# Fitting a nanobody to C-X-C motif chemokine 10

The surface this nanobody covers is mostly loops, joined by parts of two strands and one side of a helix, with hydrophobic side chains lying among charged ones. It belongs to the target, C-X-C motif chemokine 10 from Macaca mulatta.

Target sequence: IPLSRTVRCTCISISNQPVNPRSLEKLEIIPPSQFCPHVEIIATMKKKGEKRCLNPESKAIKNLLKAVSKERSKRSP

Starting nanobody: QVQLVESGGGMVQPGGSLRLSCAASGFDIDDGFLSWVRRAPGKGPEWVSYIFGDINLIDYADSVKGRFTISRDNAKNTLYLQMNSLKPEDTALYYCARNEYLSPGKYRIIWGQGTQVTVSS

Predicted complex (target, then binder):
Amino acid sequence: IPLSRTVRCTCISISNQPVNPRSLEKLEIIPPSQFCPHVEIIATMKKKGEKRCLNPESKAIKNLLKAVSKERSKRSP
Amino acid sequence: QVQLVESGGGMVQPGGSLRLSCAASGFDIDDGFLSWVRRAPGKGPEWVSYIFGDINLIDYADSVKGRFTISRDNAKNTLYLQMNSLKPEDTALYYCARNEYLSPGKYRIIWGQGTQVTVSS
Repeated sequence: IPLSRTVRCTCISISNQPVNPRSLEKLEIIPPSQFCPHVEIIATMKKKGEKRCLNPESKAIKNLLKAVSKERSKRSP
Repeated sequence: QVQLVESGGGMVQPGGSLRLSCAASGFDIDDGFLSWVRRAPGKGPEWVSYIFGDINLIDYADSVKGRFTISRDNAKNTLYLQMNSLKPEDTALYYCARNEYLSPGKYRIIWGQGTQVTVSS
């Protein structure tokens, strides 16, 4: 499927730093779109509101996503 | 080599159902990030649903939530999209895609050829 020639992804770089789920304010999964053909994983940290773009292929990040999704399921009706 | 082949499209009346299939080769369907994307006539691509295969994390675009279901069959190495309560606005060419992250800053997207879904009275 041809996408726009101009790619406008939110993430410029990927952080390899570990992320403690307890330090996490928000975790966003931005699905592919006409502007960015890649899925983007963006963590907002509780401390200072720092934002980090995460590697979706990292086992640590996949485990983080799994943990956060279970926590949201407990809270969702 | 990684390949995706979609099938199961066709013509259906509003309110009807279709099940799309995406047969995968070159990787295991339960590993990685897979998605369904559609392109309606005269419009750009619109994301429909995704699954992170190895952690079973699933989500849907608001426009299809509650009507479409993504699933997979590991034995057949195939991804599915069950589409219920179809509407004319669901008319589009439907693609499955695999996002690959080869290294920091290196990304690849593998697309299938697409399968046409037409919903009309």

Nothing here comes from an experiment: structures and binding outcomes alike are computed. Each trial mutates the incumbent, the best binder so far. Residues are numbered sequentially along each chain, with no antibody numbering scheme.

## Trial 1: Y50V, F52L, Y101V

In CDR2, Tyr50 touches target Ile29 and Pro31, and Phe52 touches Pro56 and Leu65. CDR3's Tyr101 meets target His38, Val39, Pro56 and Glu57, hydrogen-bonding to Val39's backbone. What do Y50V, F52L and Y101V do to binding?

They are predicted to weaken it, and no reliable pose emerges. Smaller side chains may fail to replace the aromatic surfaces, though no single mutation can be blamed.

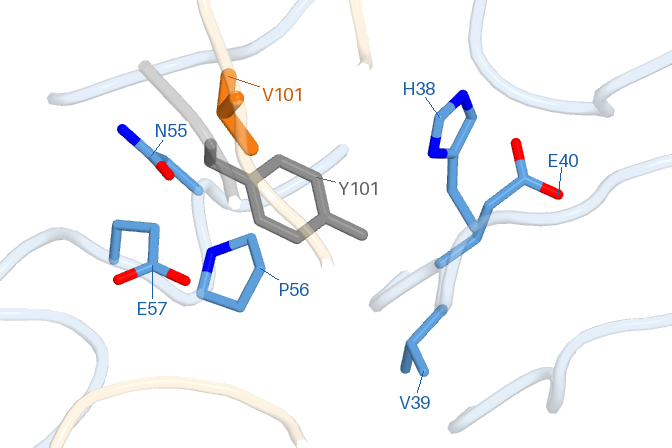
Y101V near target His38, Val39, Pro56 and Glu57, with the old side chain gray, the new orange and the target blue. Throughout, dashed lines are the polar contacts of just the one model drawn; some don't hold up in repeat predictions, and the text doesn't count them.

## Trial 2: F33E, F52L, I55V

CDR1's Phe33 rests on target Pro32 and Val39. In CDR2, Phe52 meets target Pro56 and Leu65, and Ile55 meets the helix at Lys62, Leu65 and Lys66. Is the F33E, F52L, I55V variant at least as good as the incumbent?

Yes, it is predicted to match the incumbent, which stays. Binder Glu33 touches target His38 and hydrogen-bonds to Val39's backbone; binder Leu52 loses target Leu65, while Val55 keeps its helix contacts. Gains and losses may cancel.

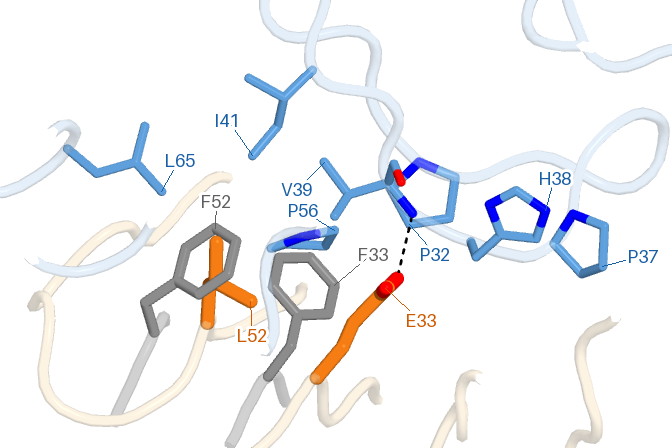
F33E and F52L near target His38, Val39, Pro56 and Leu65.

## Trial 3: N99T

CDR3's Asn99 only grazes target Pro37, His38, Val39 and Glu57. Is N99T bad news for binding?

The prediction is neither good nor bad, so the incumbent stays. Thr99 settles against target His38, apparently too modest a change to matter here.

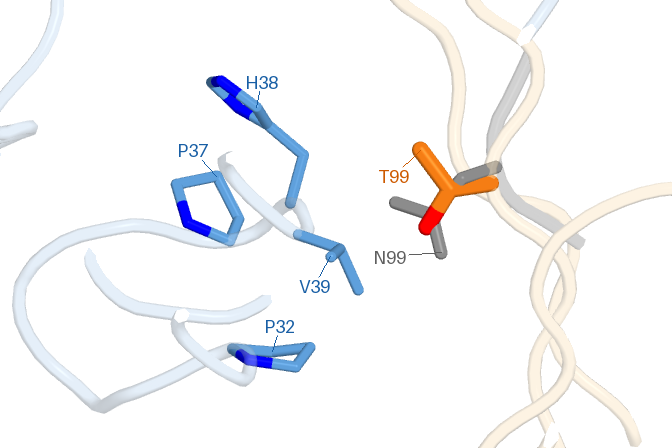
N99T beside target Pro37, His38 and Val39.

## Trial 4: Y107R

CDR3's Tyr107 leans on target His38. Following Y107R, how does the binder compare with the incumbent?

It is predicted to bind better, and Y107R is carried forward. Arg107 keeps target His38, reaches Ile14, hydrogen-bonds to Cys11's backbone and forms a salt bridge with Glu40. Its length and positive charge probably suit this site. Binder Asn99 also gains a hydrogen bond to target Val39's backbone.

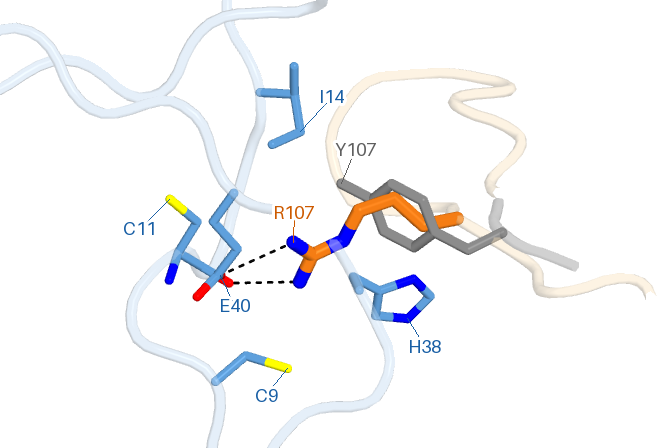
Y107R among target Cys11, Ile14, His38 and Glu40.

## Trial 5: D31E, Y50M, I109Y

CDR1's Asp31 forms a salt bridge with target Lys62. Binder Tyr50 touches target Ile29 and Pro31, and CDR3's Ile109 touches Pro37 and His38. What are D31E, Y50M and I109Y likely to do to binding?

They are expected to diminish it. Glu31 loses the salt bridge, Met50 trades target Ile29 for Val39, and Tyr109 leaves His38 while reaching Pro2 and Leu3. The new contacts apparently do not repay the combined losses.

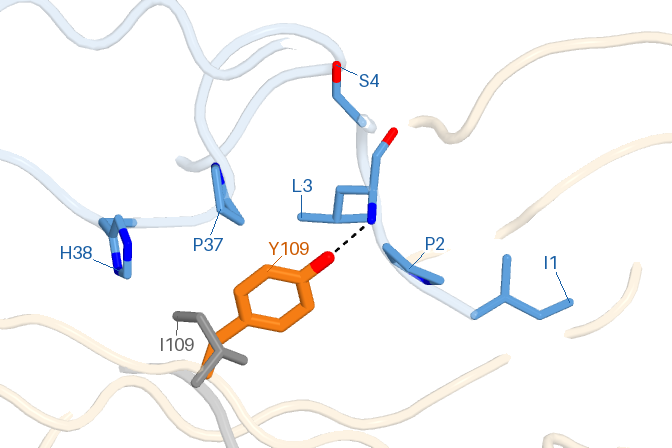
I109Y near target Pro2, Leu3, Pro37 and His38.

## Trial 6: F33E

Binder Phe33 now nestles among target Ile29, Val39, Ile41 and Pro56. Does F33E alone make the association less stable?

Yes, the modelled association is far less stable, with no dependable pose. Putting a charge in this hydrophobic patch is plausibly costly, although trial 2 shows that the surrounding binder residues matter.

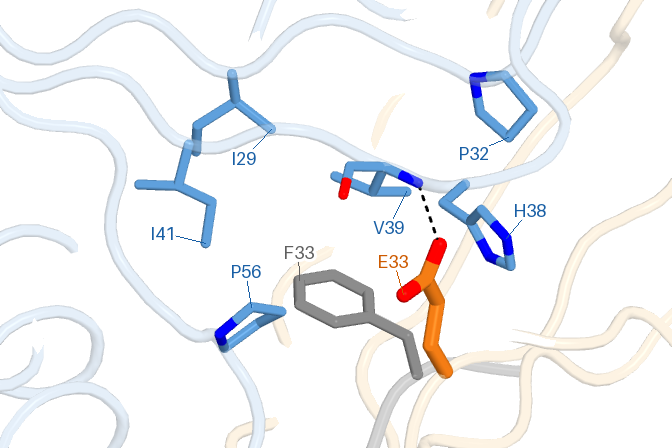
F33E among target Ile29, Val39, Ile41 and Pro56.

## Trial 7: D54E

CDR2's Asp54 forms a salt bridge with target Lys62. What does D54E do to binding?

Nothing notable: predicted binding holds steady, and the incumbent stays. The longer Glu54 finds no lasting partner. New hydrogen bonds from binder Asp59 and Lys65 to the target's tail, around Ser76, may compensate.

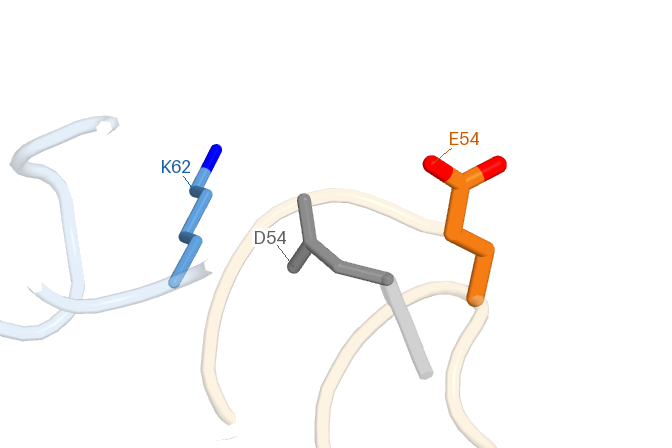
D54E beside target Lys62.

## Trial 8: P104G

CDR3's Pro104 merely brushes target Ile14. If the incumbent sets the bar, does P104G clear it?

Yes, it surpasses it in the prediction and is kept. Gly104 has no stable contact, so local packing does not explain the gain. Flexibility may help the binder settle: its Asn99 now touches target His38, and its Arg39 hydrogen-bonds to target Pro2's backbone.

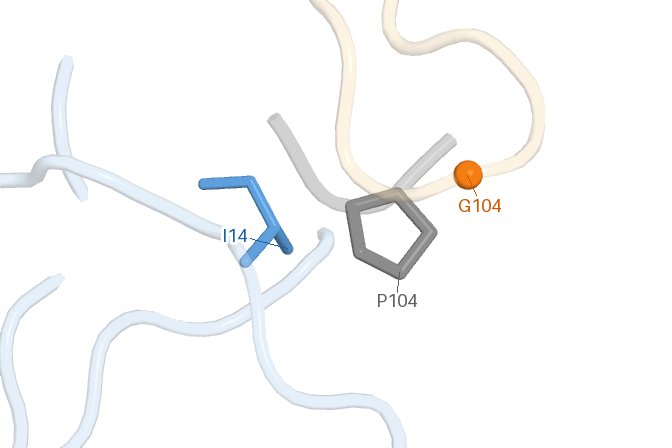
P104G beside target Ile14.

## Trial 9: R107V

Binder Arg107 engages target Cys11, Ile14, His38 and Glu40. Is R107V bad news for binding?

Yes, predicted binding weakens. Val107 still touches Ile14 and His38 but loses the salt bridge and backbone hydrogen bond, suggesting that arginine's value lies in its charged tip.

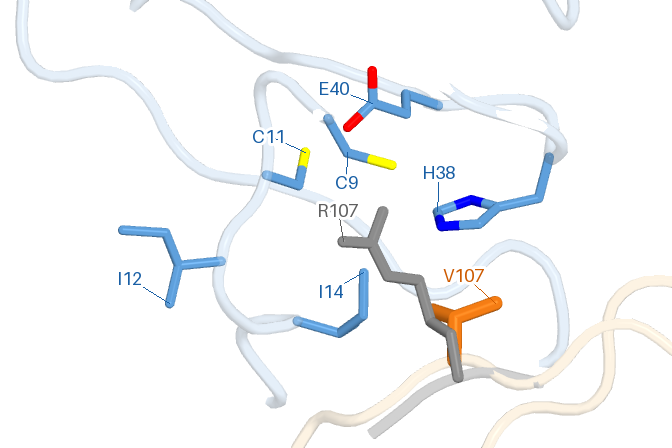
R107V among target Cys11, Ile14, His38 and Glu40.

## Trial 10: F33E, N99T, I109V

Binder Phe33 covers the patch around target Val39, Asn99 touches His38 and hydrogen-bonds to Val39, and Ile109 meets Pro37 and His38. Following F33E, N99T and I109V, how does the binder compare?

It is predicted to bind worse. Glu33 hydrogen-bonds to target Val39's backbone but gives up Ile29, Ile41 and Pro56. Thr99 keeps only His38, and Val109 retains its partners. Reduced hydrophobic packing may be responsible.

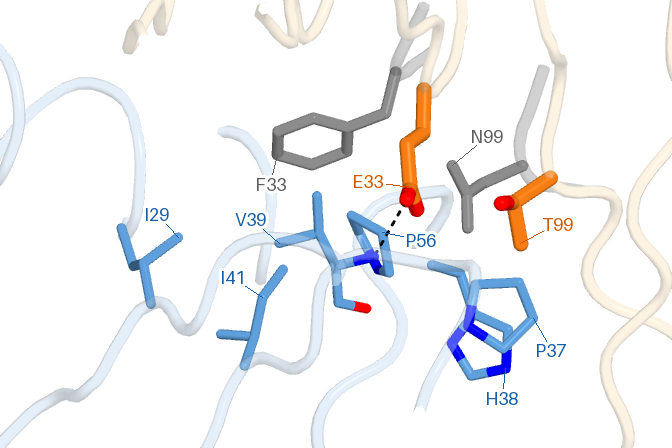
F33E and N99T near target Ile29, His38, Val39 and Ile41.

## Trial 11: E100Q

CDR3's Glu100 scarcely reaches target Glu57. What is E100Q likely to do to binding?

It is expected to diminish it. Gln100 is similarly peripheral, so the cause may be indirect: binder Tyr101 loses its hydrogen bond to target Val39, although binder Arg98 gains a salt bridge with Glu57.

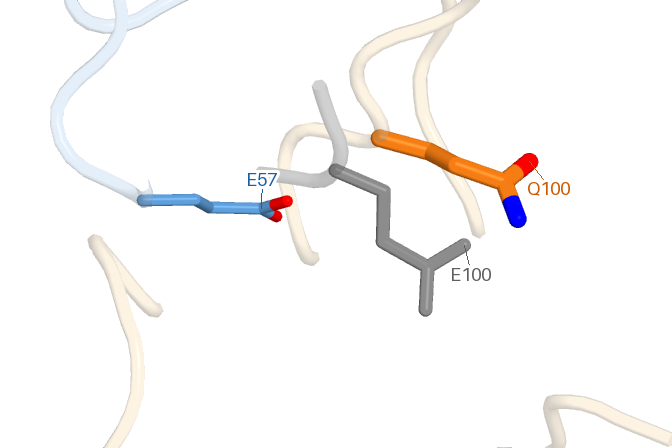
E100Q beside target Glu57.

## Trial 12: F33E

With Gly104 in the binder, Phe33 still contacts target Ile29, Val39, Ile41 and Pro56. Does F33E destabilize this association?

Yes, computed stability falls sharply, and no trustworthy pose remains. The glycine apparently cannot offset losing the ring.

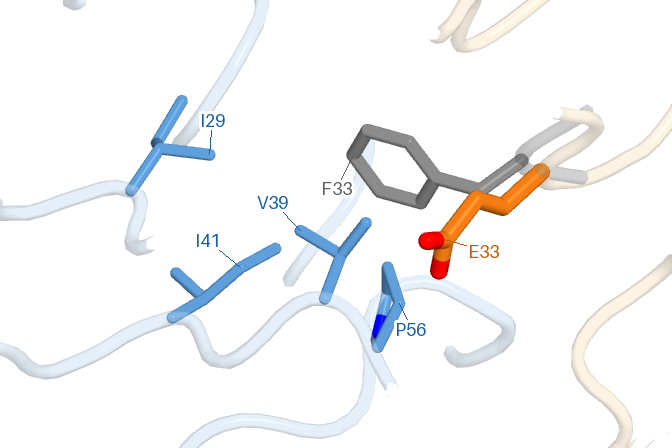
F33E facing target Ile29, Val39, Ile41 and Pro56.

## Trial 13: F52L, N99T, R107Y

Binder Phe52 touches target Pro56, Lys62 and Leu65, Asn99 meets His38 and Val39, and Arg107 bonds with Cys11 and Glu40. What do F52L, N99T and R107Y do to binding?

They are predicted to weaken it greatly. Thr99 and Tyr107 hydrogen-bond to target Pro37 and His38 respectively, but Leu52 hardly reaches the target. Losing arginine's polar contacts probably contributes, as in trial 9.

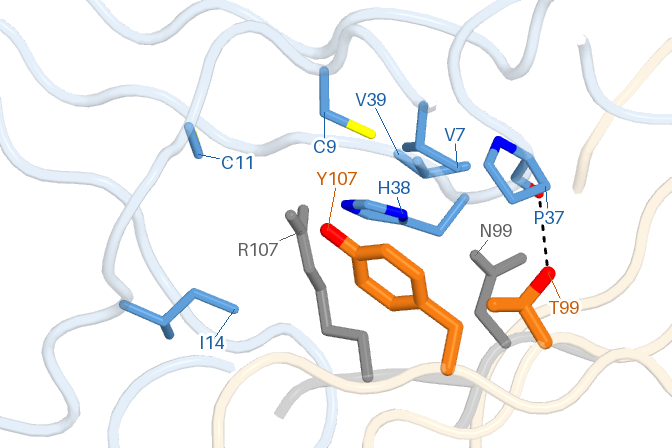
R107Y and N99T near target Cys9, Cys11, Pro37 and His38.

## Trial 14: D31T, F33E, N99T

Binder Asp31 now lacks a steady partner, Phe33 covers the hydrophobic patch, and Asn99 meets target His38 and Val39. Does the D31T, F33E, N99T variant at least equal the incumbent?

Yes, it is predicted to surpass it slightly, and all three mutations are kept. Glu33 hydrogen-bonds to target Val39's backbone, and Thr99 to His38. Binder Phe52 takes up target Val39 and Ile41, perhaps replacing the lost ring. That shift also occurs in trial 10, however, and Thr31 makes no lasting contact, so the gain is not fully explained.

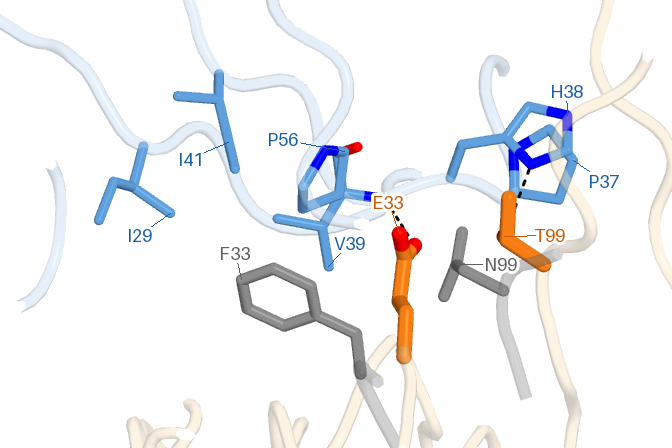
F33E and N99T beside target His38, Val39 and Ile41.

## Trial 15: I55Y

Binder Ile55 lies against target Lys62, Leu65 and Lys66. Is I55Y bad news for binding?

No, predicted binding is about the same, and the incumbent stays. Tyr55 loses Leu65 but hydrogen-bonds through its backbone to target Ser69, plausibly an even trade.

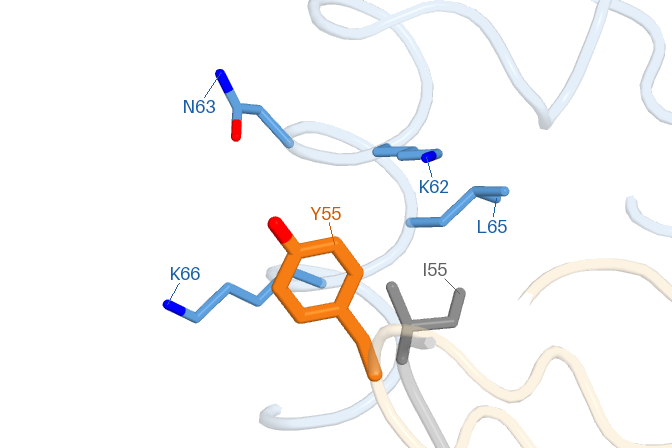
I55Y against target Lys62, Leu65 and Lys66.

## What this target wants

The best design, from trial 14, carries D31T, F33E, N99T, P104G and Y107R. It is predicted to bind far better than the start, with moderate confidence in its interface.

Final nanobody: QVQLVESGGGMVQPGGSLRLSCAASGFDIDTGELSWVRRAPGKGPEWVSYIFGDINLIDYADSVKGRFTISRDNAKNTLYLQMNSLKPEDTALYYCARTEYLSGGKRRIIWGQGTQVTVSS

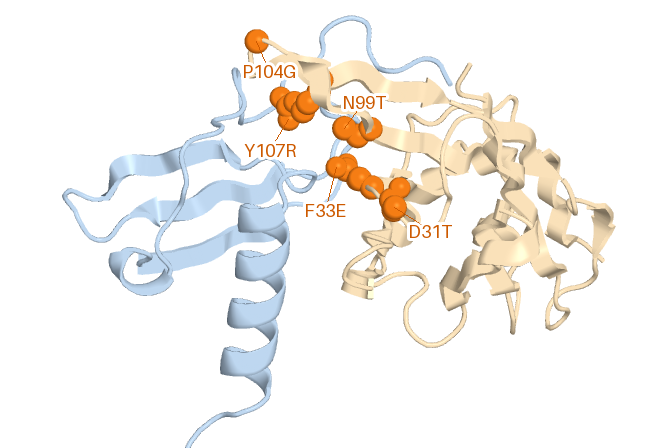
The final complex, with the target pale blue, the binder pale orange and the mutated side chains as orange spheres.

The predictions most clearly favor arginine at binder position 107, reaching target Glu40 and Cys11, and glycine at 104. They also favor retaining aromatics at 50, 52 and 101, around target Val39 and Pro56, though these are only changed in combinations. Binder Ile109 covers target Pro37 and His38, while framework Pro45, Trp47 and Trp111 supply hydrophobic contact with the target's N-terminus and Pro31 loop. Facing the helix, position 54 tolerates either acid, and 55 accepts aliphatic or aromatic side chains.

The predictions discourage removing Arg107, shrinking those aromatics together, or replacing Glu100 with glutamine. At position 33 they strongly disfavor glutamate as a lone mutation, accepting it in place of phenylalanine only alongside certain other changes.